The target is an SH3b domain-containing protein from Streptomyces, and the sequence here may be just one domain of it. The site combines a patch of strands, rich in aromatic and other hydrophobic side chains, with neighbouring loops, a little helix and the end of the chain.

Target sequence: MRKMTAALAAAGALALVVTVSQSAAAEGHGRGWYGVWADGVYVRDINAGNCIESPSTSNCPVIGQINSWDEVLVYCQIPGQSVGGNPYWVMVSPRGWDKYGIMSSYYVENSTNWIDGVPGPSGCVI

The binder is a 63-residue minibinder with three helices.

Starting sequence: KVSLSYLSKLYREGKMSAEDFKKIQQFMFLIPAGEEGEEAARERRALLRRLAEENPELFAYLQ

Folding the sequences together gives this model.
């Protein structure tokens, strides 16, 4: 399953950059439960060091693992290290866990890289 | 609203207990799960107020 990056560019304002993006709207149903399409997916400690500021496999130590039968509750999404062409990471709580973490959005069962209706970094707030 | 990045910093600096930080994270997820009732919302607000009393810089975020 492939996710497309949703890039919302202001038309006509940035003629020298990717302002002519014609990509379809991002897909998603906001904060909520999403499936996982792969096995052995790492969920990582978002609270370690620079993880939340710059998510990556080097900044975010593993705290657990989930599989294709799991679901994750998605709270917000943050740009970081590209995984499988997807530059986004999601703050998640896997169903049945008593904690949360961060994982690459690449493994979330959704058709676009950016998940429509899930807030970006400014929404990683309480 | 208070960013998780800032709260994580307080926890890493020993200015917040692991128990309190865990509760904050649990409260964050009740809303998207559709499970935050009035009692949980009251508890969340009380926790944030107490943390602000212990860490005065948090008052700027609670306004």
């Amino acid at each position: 399953m492939r996710k497309m990056t949703a890039a919302l560019a202001a038309a006509g304002a940035l003629a020298l950059v990717v302002t002519v993006s014609q990509s379809a709207a991002a897909e998603g149903h906001g904060r909520g439960w999403y499936g996982v399409w792969a096995d052995g997916v790492y969920v990582r400690d978002i609270n370690a060091g620079n993880c939340i500021e710059s998510p990556s496999t080097s900044n975010c130590p593993v705290i657990g693992q989930i599989n294709s039968w799991d679901e994750v509750l998605v709270y917000c999404q943050i740009p970081g290290q590209s995984v499988g062409g997807n530059p986004y990471w999601v703050m998640v709580s896997p169903r049945g866990w008593d904690k949360y973490g961060i994982m690459s959005s690449y493994y979330v069962e959704n058709s676009t890289n950016w998940i429509d209706g899930v807030p970006g970094p400014s929404g990683c707030v309480i | 609203k208070v960013s998780l990045s800032y709260l994580s910093k307080l926890y890493r600096e020993g200015k917040m207990s692991a128990e309190d930080f865990k509760k904050i994270q649990q409260f964050m997820f009740l809303i998207p799960a559709g499970e935050e009732g009035e009692e949980a919302a009251r508890e969340r607000r009380a926790l944030l107020r107490r943390l602000a009393e212990e860490n005065p810089e948090l008052f700027a975020y609670l306004q």

Each variant makes one swap in the working design, the best-ranked sequence up to that point, and is compared with it. Every structure and binding effect below is computed rather than measured.

## Variant 1: L4G

Problem: Binder L4 sits in helix 1. The starting design cannot be placed reliably on the target, so its contacts are unknown. What does L4G do to binding?

Solution: It impairs predicted binding, and L4 stays. The variant cannot be placed either, so contacts offer no explanation, though glycine removes a hydrophobic side chain and tends to loosen helices.

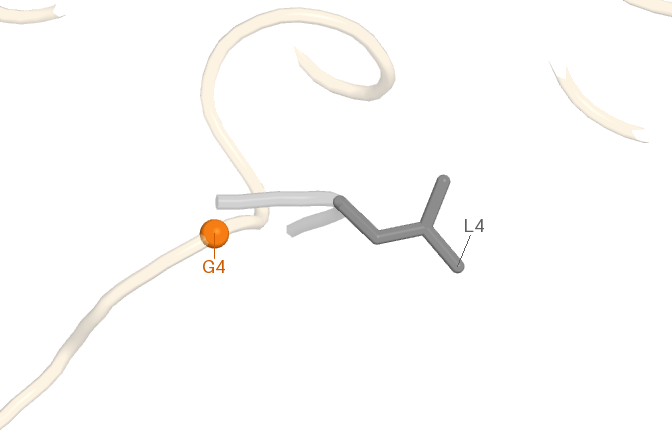
L4G with the old binder overlaid on the new pose, old side chain gray and new orange; target residues, blue in close-ups, are too distant to draw here. Dashes in these pictures mark polar contacts in a single prediction; the text counts only contacts that most of the models share.

## Variant 2: Q25I

Problem: Binder Q25 is a polar residue in helix 2, also without known partners. Which way does affinity move with Q25I?

Solution: Downward, in the prediction, so Q25 stays. There is still no dependable pose to interpret. Possibly the position needs glutamine's hydrogen bonding or its greater ease in a helix.

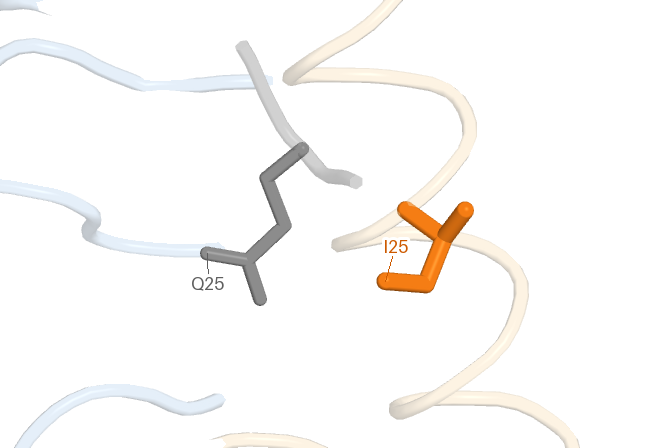
Q25I with the old binder overlaid on the new pose and no target residue near enough to draw.

## Variant 3: L4F

Problem: Suppose L4F replaces that same helix 1 leucine, its contacts still unknown, with an aromatic ring. Is this a poorer binder?

Solution: No, it is predicted to be a better one, and L4F joins the working design. The binder now has a well-defined pose. F4 rests against target I46 and M91, and its backbone hydrogen-bonds to that of target C124. The larger hydrophobic side chain probably anchors helix 1 where leucine and glycine cannot.

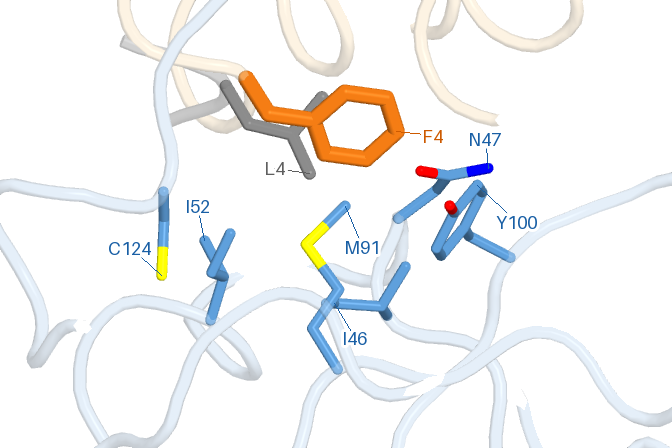
L4F among target I46, N47, I52, M91, Y100 and C124.

## Variant 4: L48F

Problem: Binder L48, in helix 3, only grazes target I126. Before L48F goes on the order sheet, does it hurt binding?

Solution: Yes, predicted binding suffers badly, and L48 stays. The variant has no reliable placement on the target. Since leucine makes so little contact, the ring may be disturbing the binder's own helix packing.

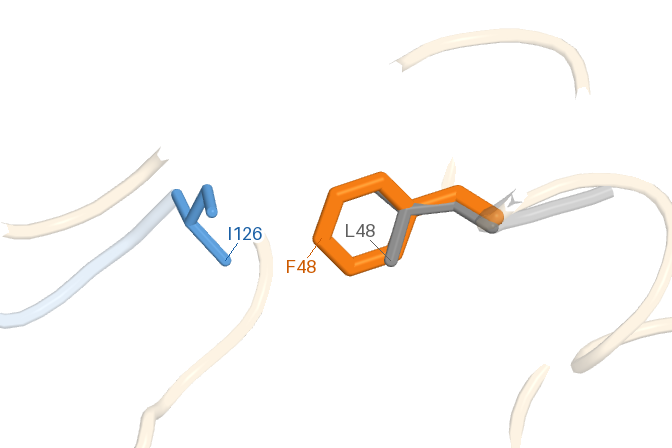
L48F overlaid on the earlier design's pose, with target I126.

## Variant 5: I24W

Problem: Binder I24, in helix 2, also just brushes target I126. What does the much bulkier I24W do to binding?

Solution: It severely impairs modelled binding, so I24 stays. The pose becomes uncertain again. Tryptophan is probably too large for the space this side chain occupies.

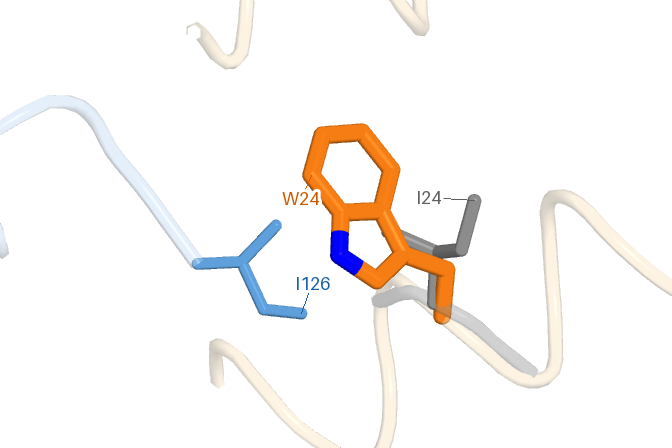
I24W overlaid on the earlier design's pose, with target I126.

## Variant 6: P32A

Problem: Binder P32, in helix 2, lies against target R31, L73 and Y75. Which way does affinity move with P32A?

Solution: Sharply upward, by prediction, and P32A is carried forward. Alanine touches the same residues, while binder K1 gains contact with target I126 and binder Q25 with target Y100. Proline restricts the backbone and lacks the amide hydrogen that helices use, so a small, helix-friendly replacement may let the whole binder settle more closely.

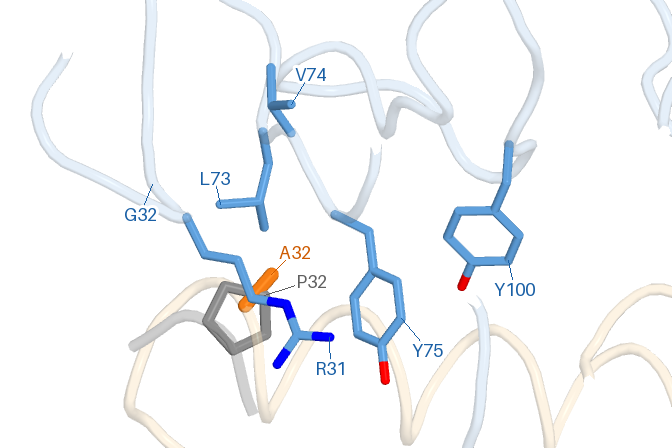
P32A beside target R31, G32, L73, V74, Y75 and Y100.

## Variant 7: M28I

Problem: Binder M28 reaches from helix 2 to target Y75, M91 and I126. Suppose M28I is present. Does the design bind more poorly?

Solution: Yes, far more poorly in the model, so M28 stays. Isoleucine keeps those partners and adds target Y100, but binder F4, Q25 and A32 lose their packing against target I46, Y100 and R31, respectively. A side chain branched near the backbone may fit less easily than flexible methionine, unseating its neighbours.

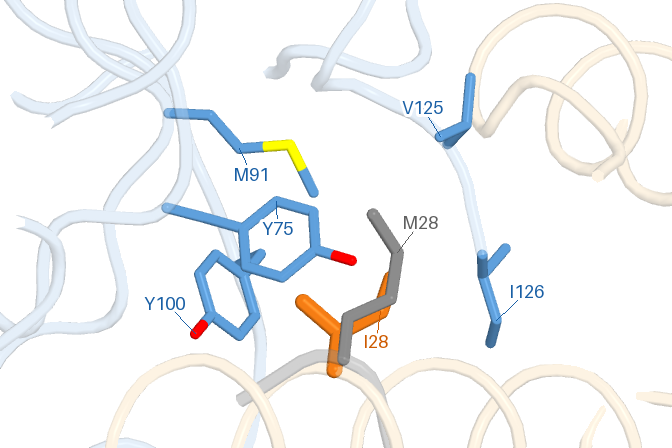
M28I among target Y75, M91, Y100, V125 and I126.

## Variant 8: A32M

Problem: Binder A32 meets target R31, L73 and Y75 from helix 2. Before we order the longer A32M, does it hurt binding?

Solution: Yes, computed binding suffers, and A32 stays. Methionine keeps target Y75 but trades the other partners for target M91, V92, S93 and Y100. Contacts rearrange as far away as helix 1, where some form but binder F4 leaves target I46 and binder S5 loses its hydrogen bond to target E53. The extra bulk seems to force a less favorable fit.

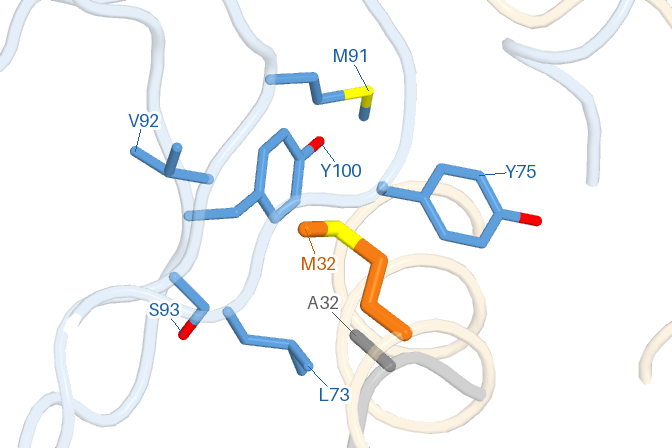
A32M with the old binder overlaid on the new pose, beside target L73, Y75, M91, V92, S93 and Y100.

## Variant 9: F29K

Problem: Binder F29, in helix 2, sets its ring against target L73, S93 and Y100. What does F29K do to binding?

Solution: It enhances predicted binding, and F29K enters the working design. Lysine keeps those contacts and hydrogen-bonds to target S93 and the backbone of target W97, while its own backbone bonds to target Y100. Its hydrocarbon stem probably stands in for the ring, and its charged tip suits the polar groups beyond.

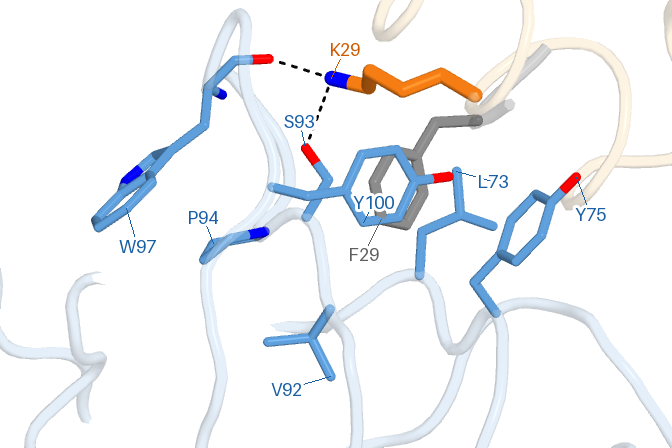
F29K with target L73, Y75, V92, S93, P94, W97 and Y100.

## Variant 10: K22N

Problem: Binder K22, in helix 2, touches target D98 and forms a salt bridge with it. Which way does affinity move with K22N?

Solution: Predicted affinity stays about where it is, and the working design keeps K22. Asparagine finds no lasting partner, and binder K29 loses its hydrogen bond to target S93. The salt bridge apparently adds little, perhaps because water competes for both charges.

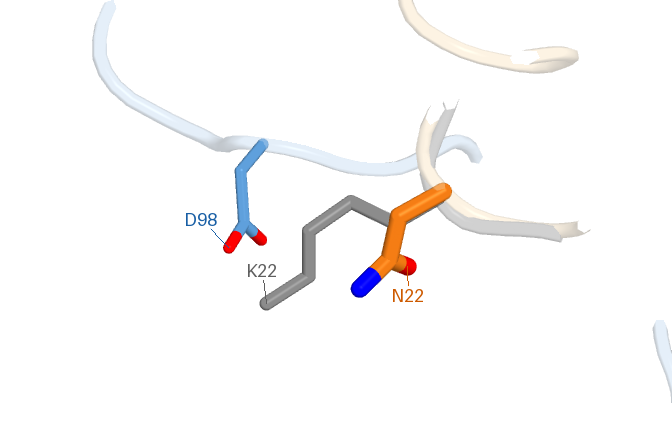
K22N with target D98.

## Variant 11: I24L

Problem: Suppose I24L reshapes the helix 2 isoleucine that brushes target I126. Is the result a poorer binder?

Solution: No, it is expected to be about as good, and I24 stays. Leucine makes the same faint contact. Taken with I24W, this suggests that size matters more here than exact branching.

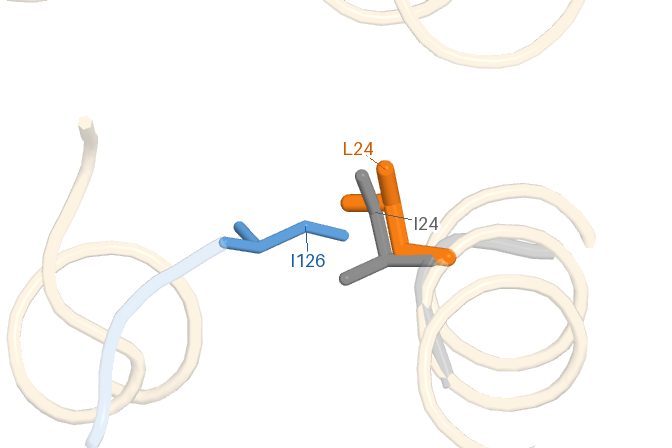
I24L with target I126.

## Variant 12: K1H

Problem: Binder K1, in the opening loop, lies along target V125 and I126. Before K1H goes on the order sheet, does it cost any binding?

Solution: No, it is essentially neutral in the prediction, and K1 stays. Histidine touches the same residues, suggesting that lysine's charge is unnecessary. The bond from binder K29 to target S93 again disappears without evident cost.

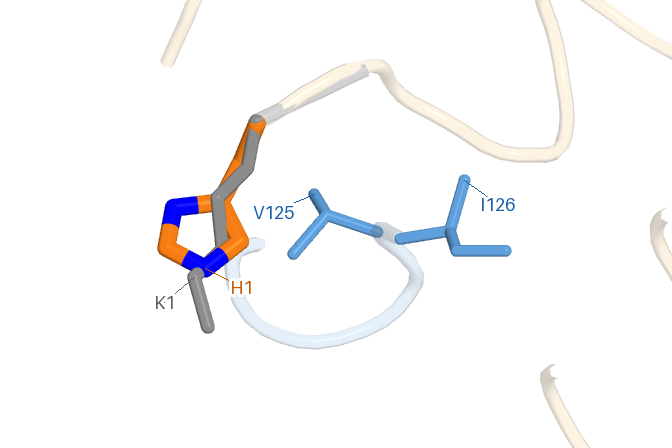
K1H beside target V125 and I126.

## Variant 13: F4H

Problem: Binder F4, in helix 1, contacts target I46 and M91 and shares a backbone hydrogen bond with target C124. What does F4H do to binding?

Solution: It greatly impairs predicted binding, so F4 stays. The binder no longer docks in a dependable way. Histidine is aromatic but smaller and more polar, so this patch appears to need hydrophobic bulk as well as a ring shape.

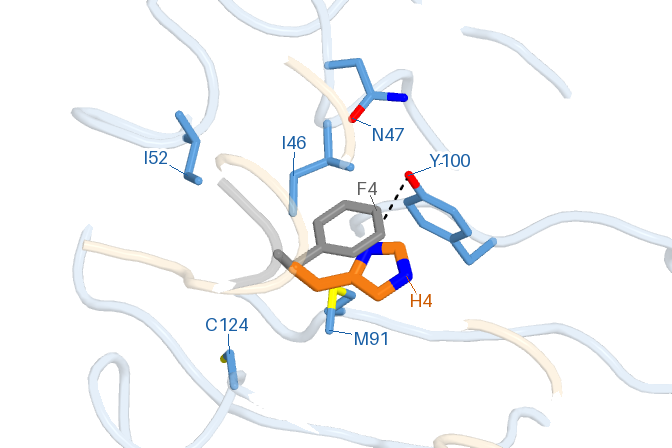
F4H with target I46, N47, I52, M91, Y100 and C124.

## Variant 14: R12K

Problem: Binder R12, in helix 1, hydrogen-bonds to the backbone of target N47. Where does affinity go with R12K?

Solution: Nowhere much, as computed, and R12 stays. Lysine preserves the bond and also leans against target N47. Either long, positive side chain seems able to serve this loop.

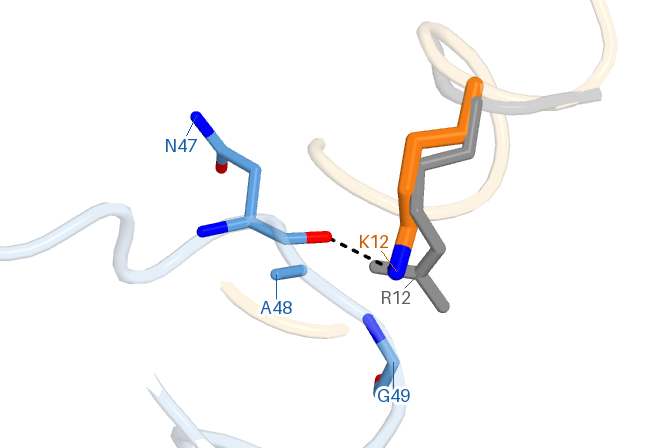
R12K beside target N47, A48 and G49.

## Variant 15: K29R

Problem: Binder K29, in helix 2, touches target L73, S93 and Y100, with hydrogen bonds to target S93, W97 and Y100. Suppose K29R is present. Is the binder poorer for it?

Solution: No, it is modelled as about equally good, so K29 stays. Arginine keeps these interactions and adds a bond to the backbone of target P94, while binder A32 loses contact with target R31. A long stem with a hydrogen-donating tip is probably what counts.

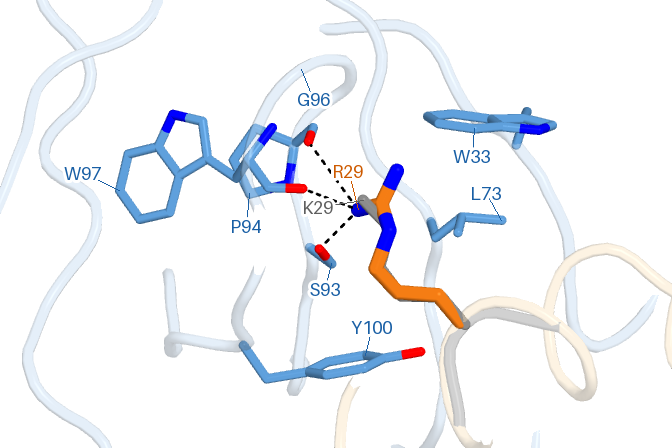
K29R among target W33, L73, S93, P94, G96, W97 and Y100.

## Variant 16: L7A

Problem: Binder L7, in helix 1, makes only glancing contact with target I126. Before we order L7A, does it hurt binding?

Solution: Yes, predicted binding suffers heavily, and L7 stays. Alanine makes no consistent target contact, and the pose shifts. Binder K1 leaves target I126, and binder K29 loses its hydrogen bonds to target S93 and Y100. Leucine likely braces the helices that present those residues.

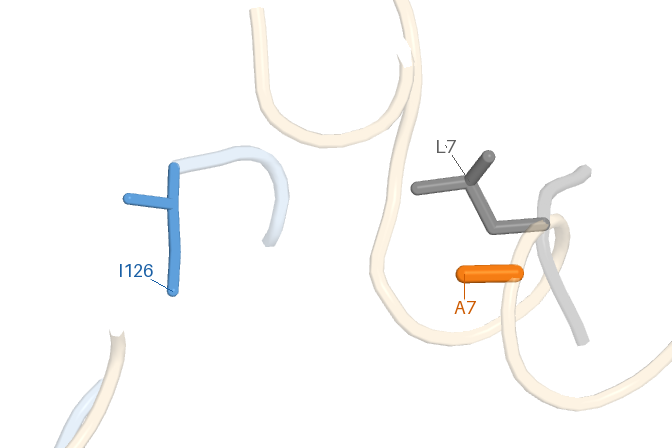
L7A with target I126.

## Variant 17: F21K

Problem: Binder F21, in helix 2, rests against target N47. What does F21K do to binding?

Solution: It strongly impairs computed binding, so F21 stays. Lysine merely skims target Y100. Binder F4 trades target I46 for packing against target Y75, Y100 and C124, binder S5 leaves target I52, and binder Q25 loses its bond to the backbone of target Y100. The ring may help keep both helices aligned on the site.

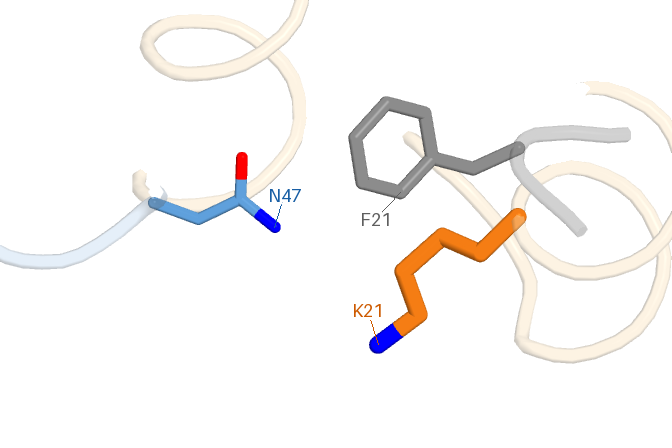
F21K with target N47.

## Variant 18: I31L

Problem: Binder I31, in helix 2, contacts target Y75 and I126. Which way does affinity move with I31L?

Solution: It holds roughly steady in the prediction, and I31 stays. Leucine keeps only target I126, and the bond from binder K29 to target S93 drops out. A similar hydrophobic side chain appears sufficient.

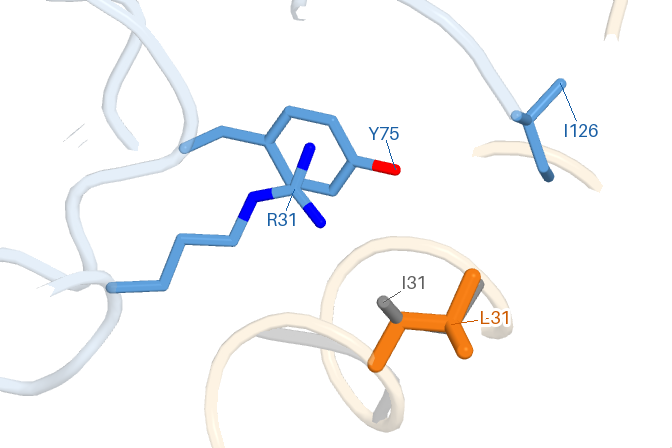
I31L with target R31, Y75 and I126.

## Variant 19: K1Q

Problem: Suppose K1Q removes the charge from the binder's opening loop residue, which touches target V125 and I126. Does it make a poorer binder?

Solution: No, predicted binding is about the same, and K1 stays. Glutamine retains only target V125, and binder K29 loses its bond to target S93. Like K1H, this points to a tolerant position.

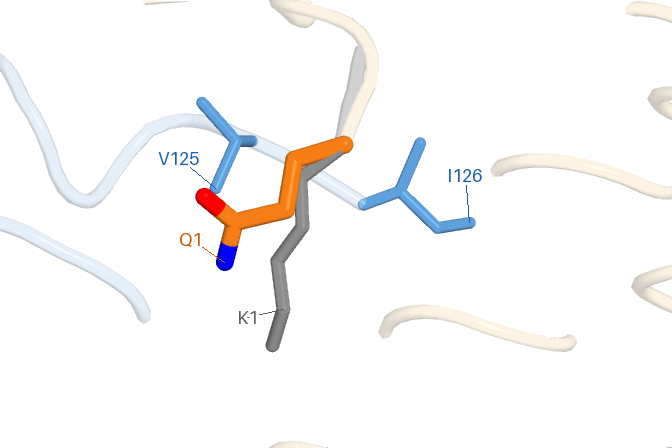
K1Q with target V125 and I126.

## What this target wants

The best design overall carries L4F, P32A and F29K, and its predicted binding ranks far above that of the start.

Final sequence: KVSFSYLSKLYREGKMSAEDFKKIQQFMKLIAAGEEGEEAARERRALLRRLAEENPELFAYLQ

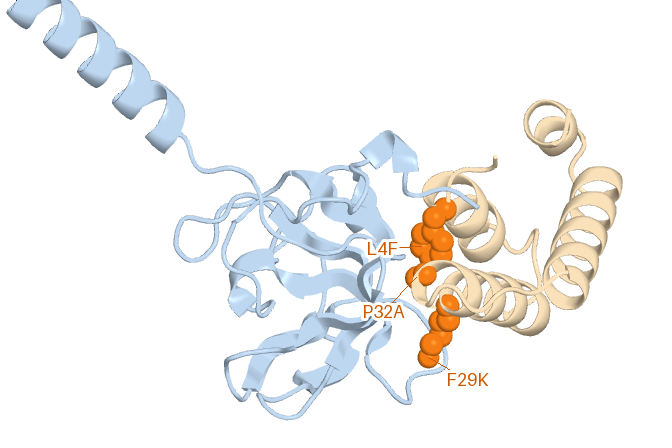
The final complex, with the target pale blue, the binder pale orange and the side chains that differ from the start as orange spheres.

The predictions favor a binder that covers the target's hydrophobic surface around I46, L73, Y75, M91, Y100 and I126 with well-fitted side chains. On the binder, that means a large nonpolar ring at position 4, flexible methionine at 28 and small alanine at 32. Position 29 does best with lysine or arginine, long enough to cross the hydrophobic surface and bond to the loop backbone beyond. Binder F21, against target N47, is worth keeping, as is binder Q25, which bonds to the backbone of target Y100 in the final model.

Binder positions 7, 24 and 48 hardly meet the target, yet favor medium-sized aliphatic side chains, probably to support the fold. Positions 1, 12, 22 and 31 tolerate the swaps tried. The predictions argue against glycine or histidine at 4, alanine at 7, lysine at 21, isoleucine at 25 or 28, proline or methionine at 32, and bulky rings at 24 or 48.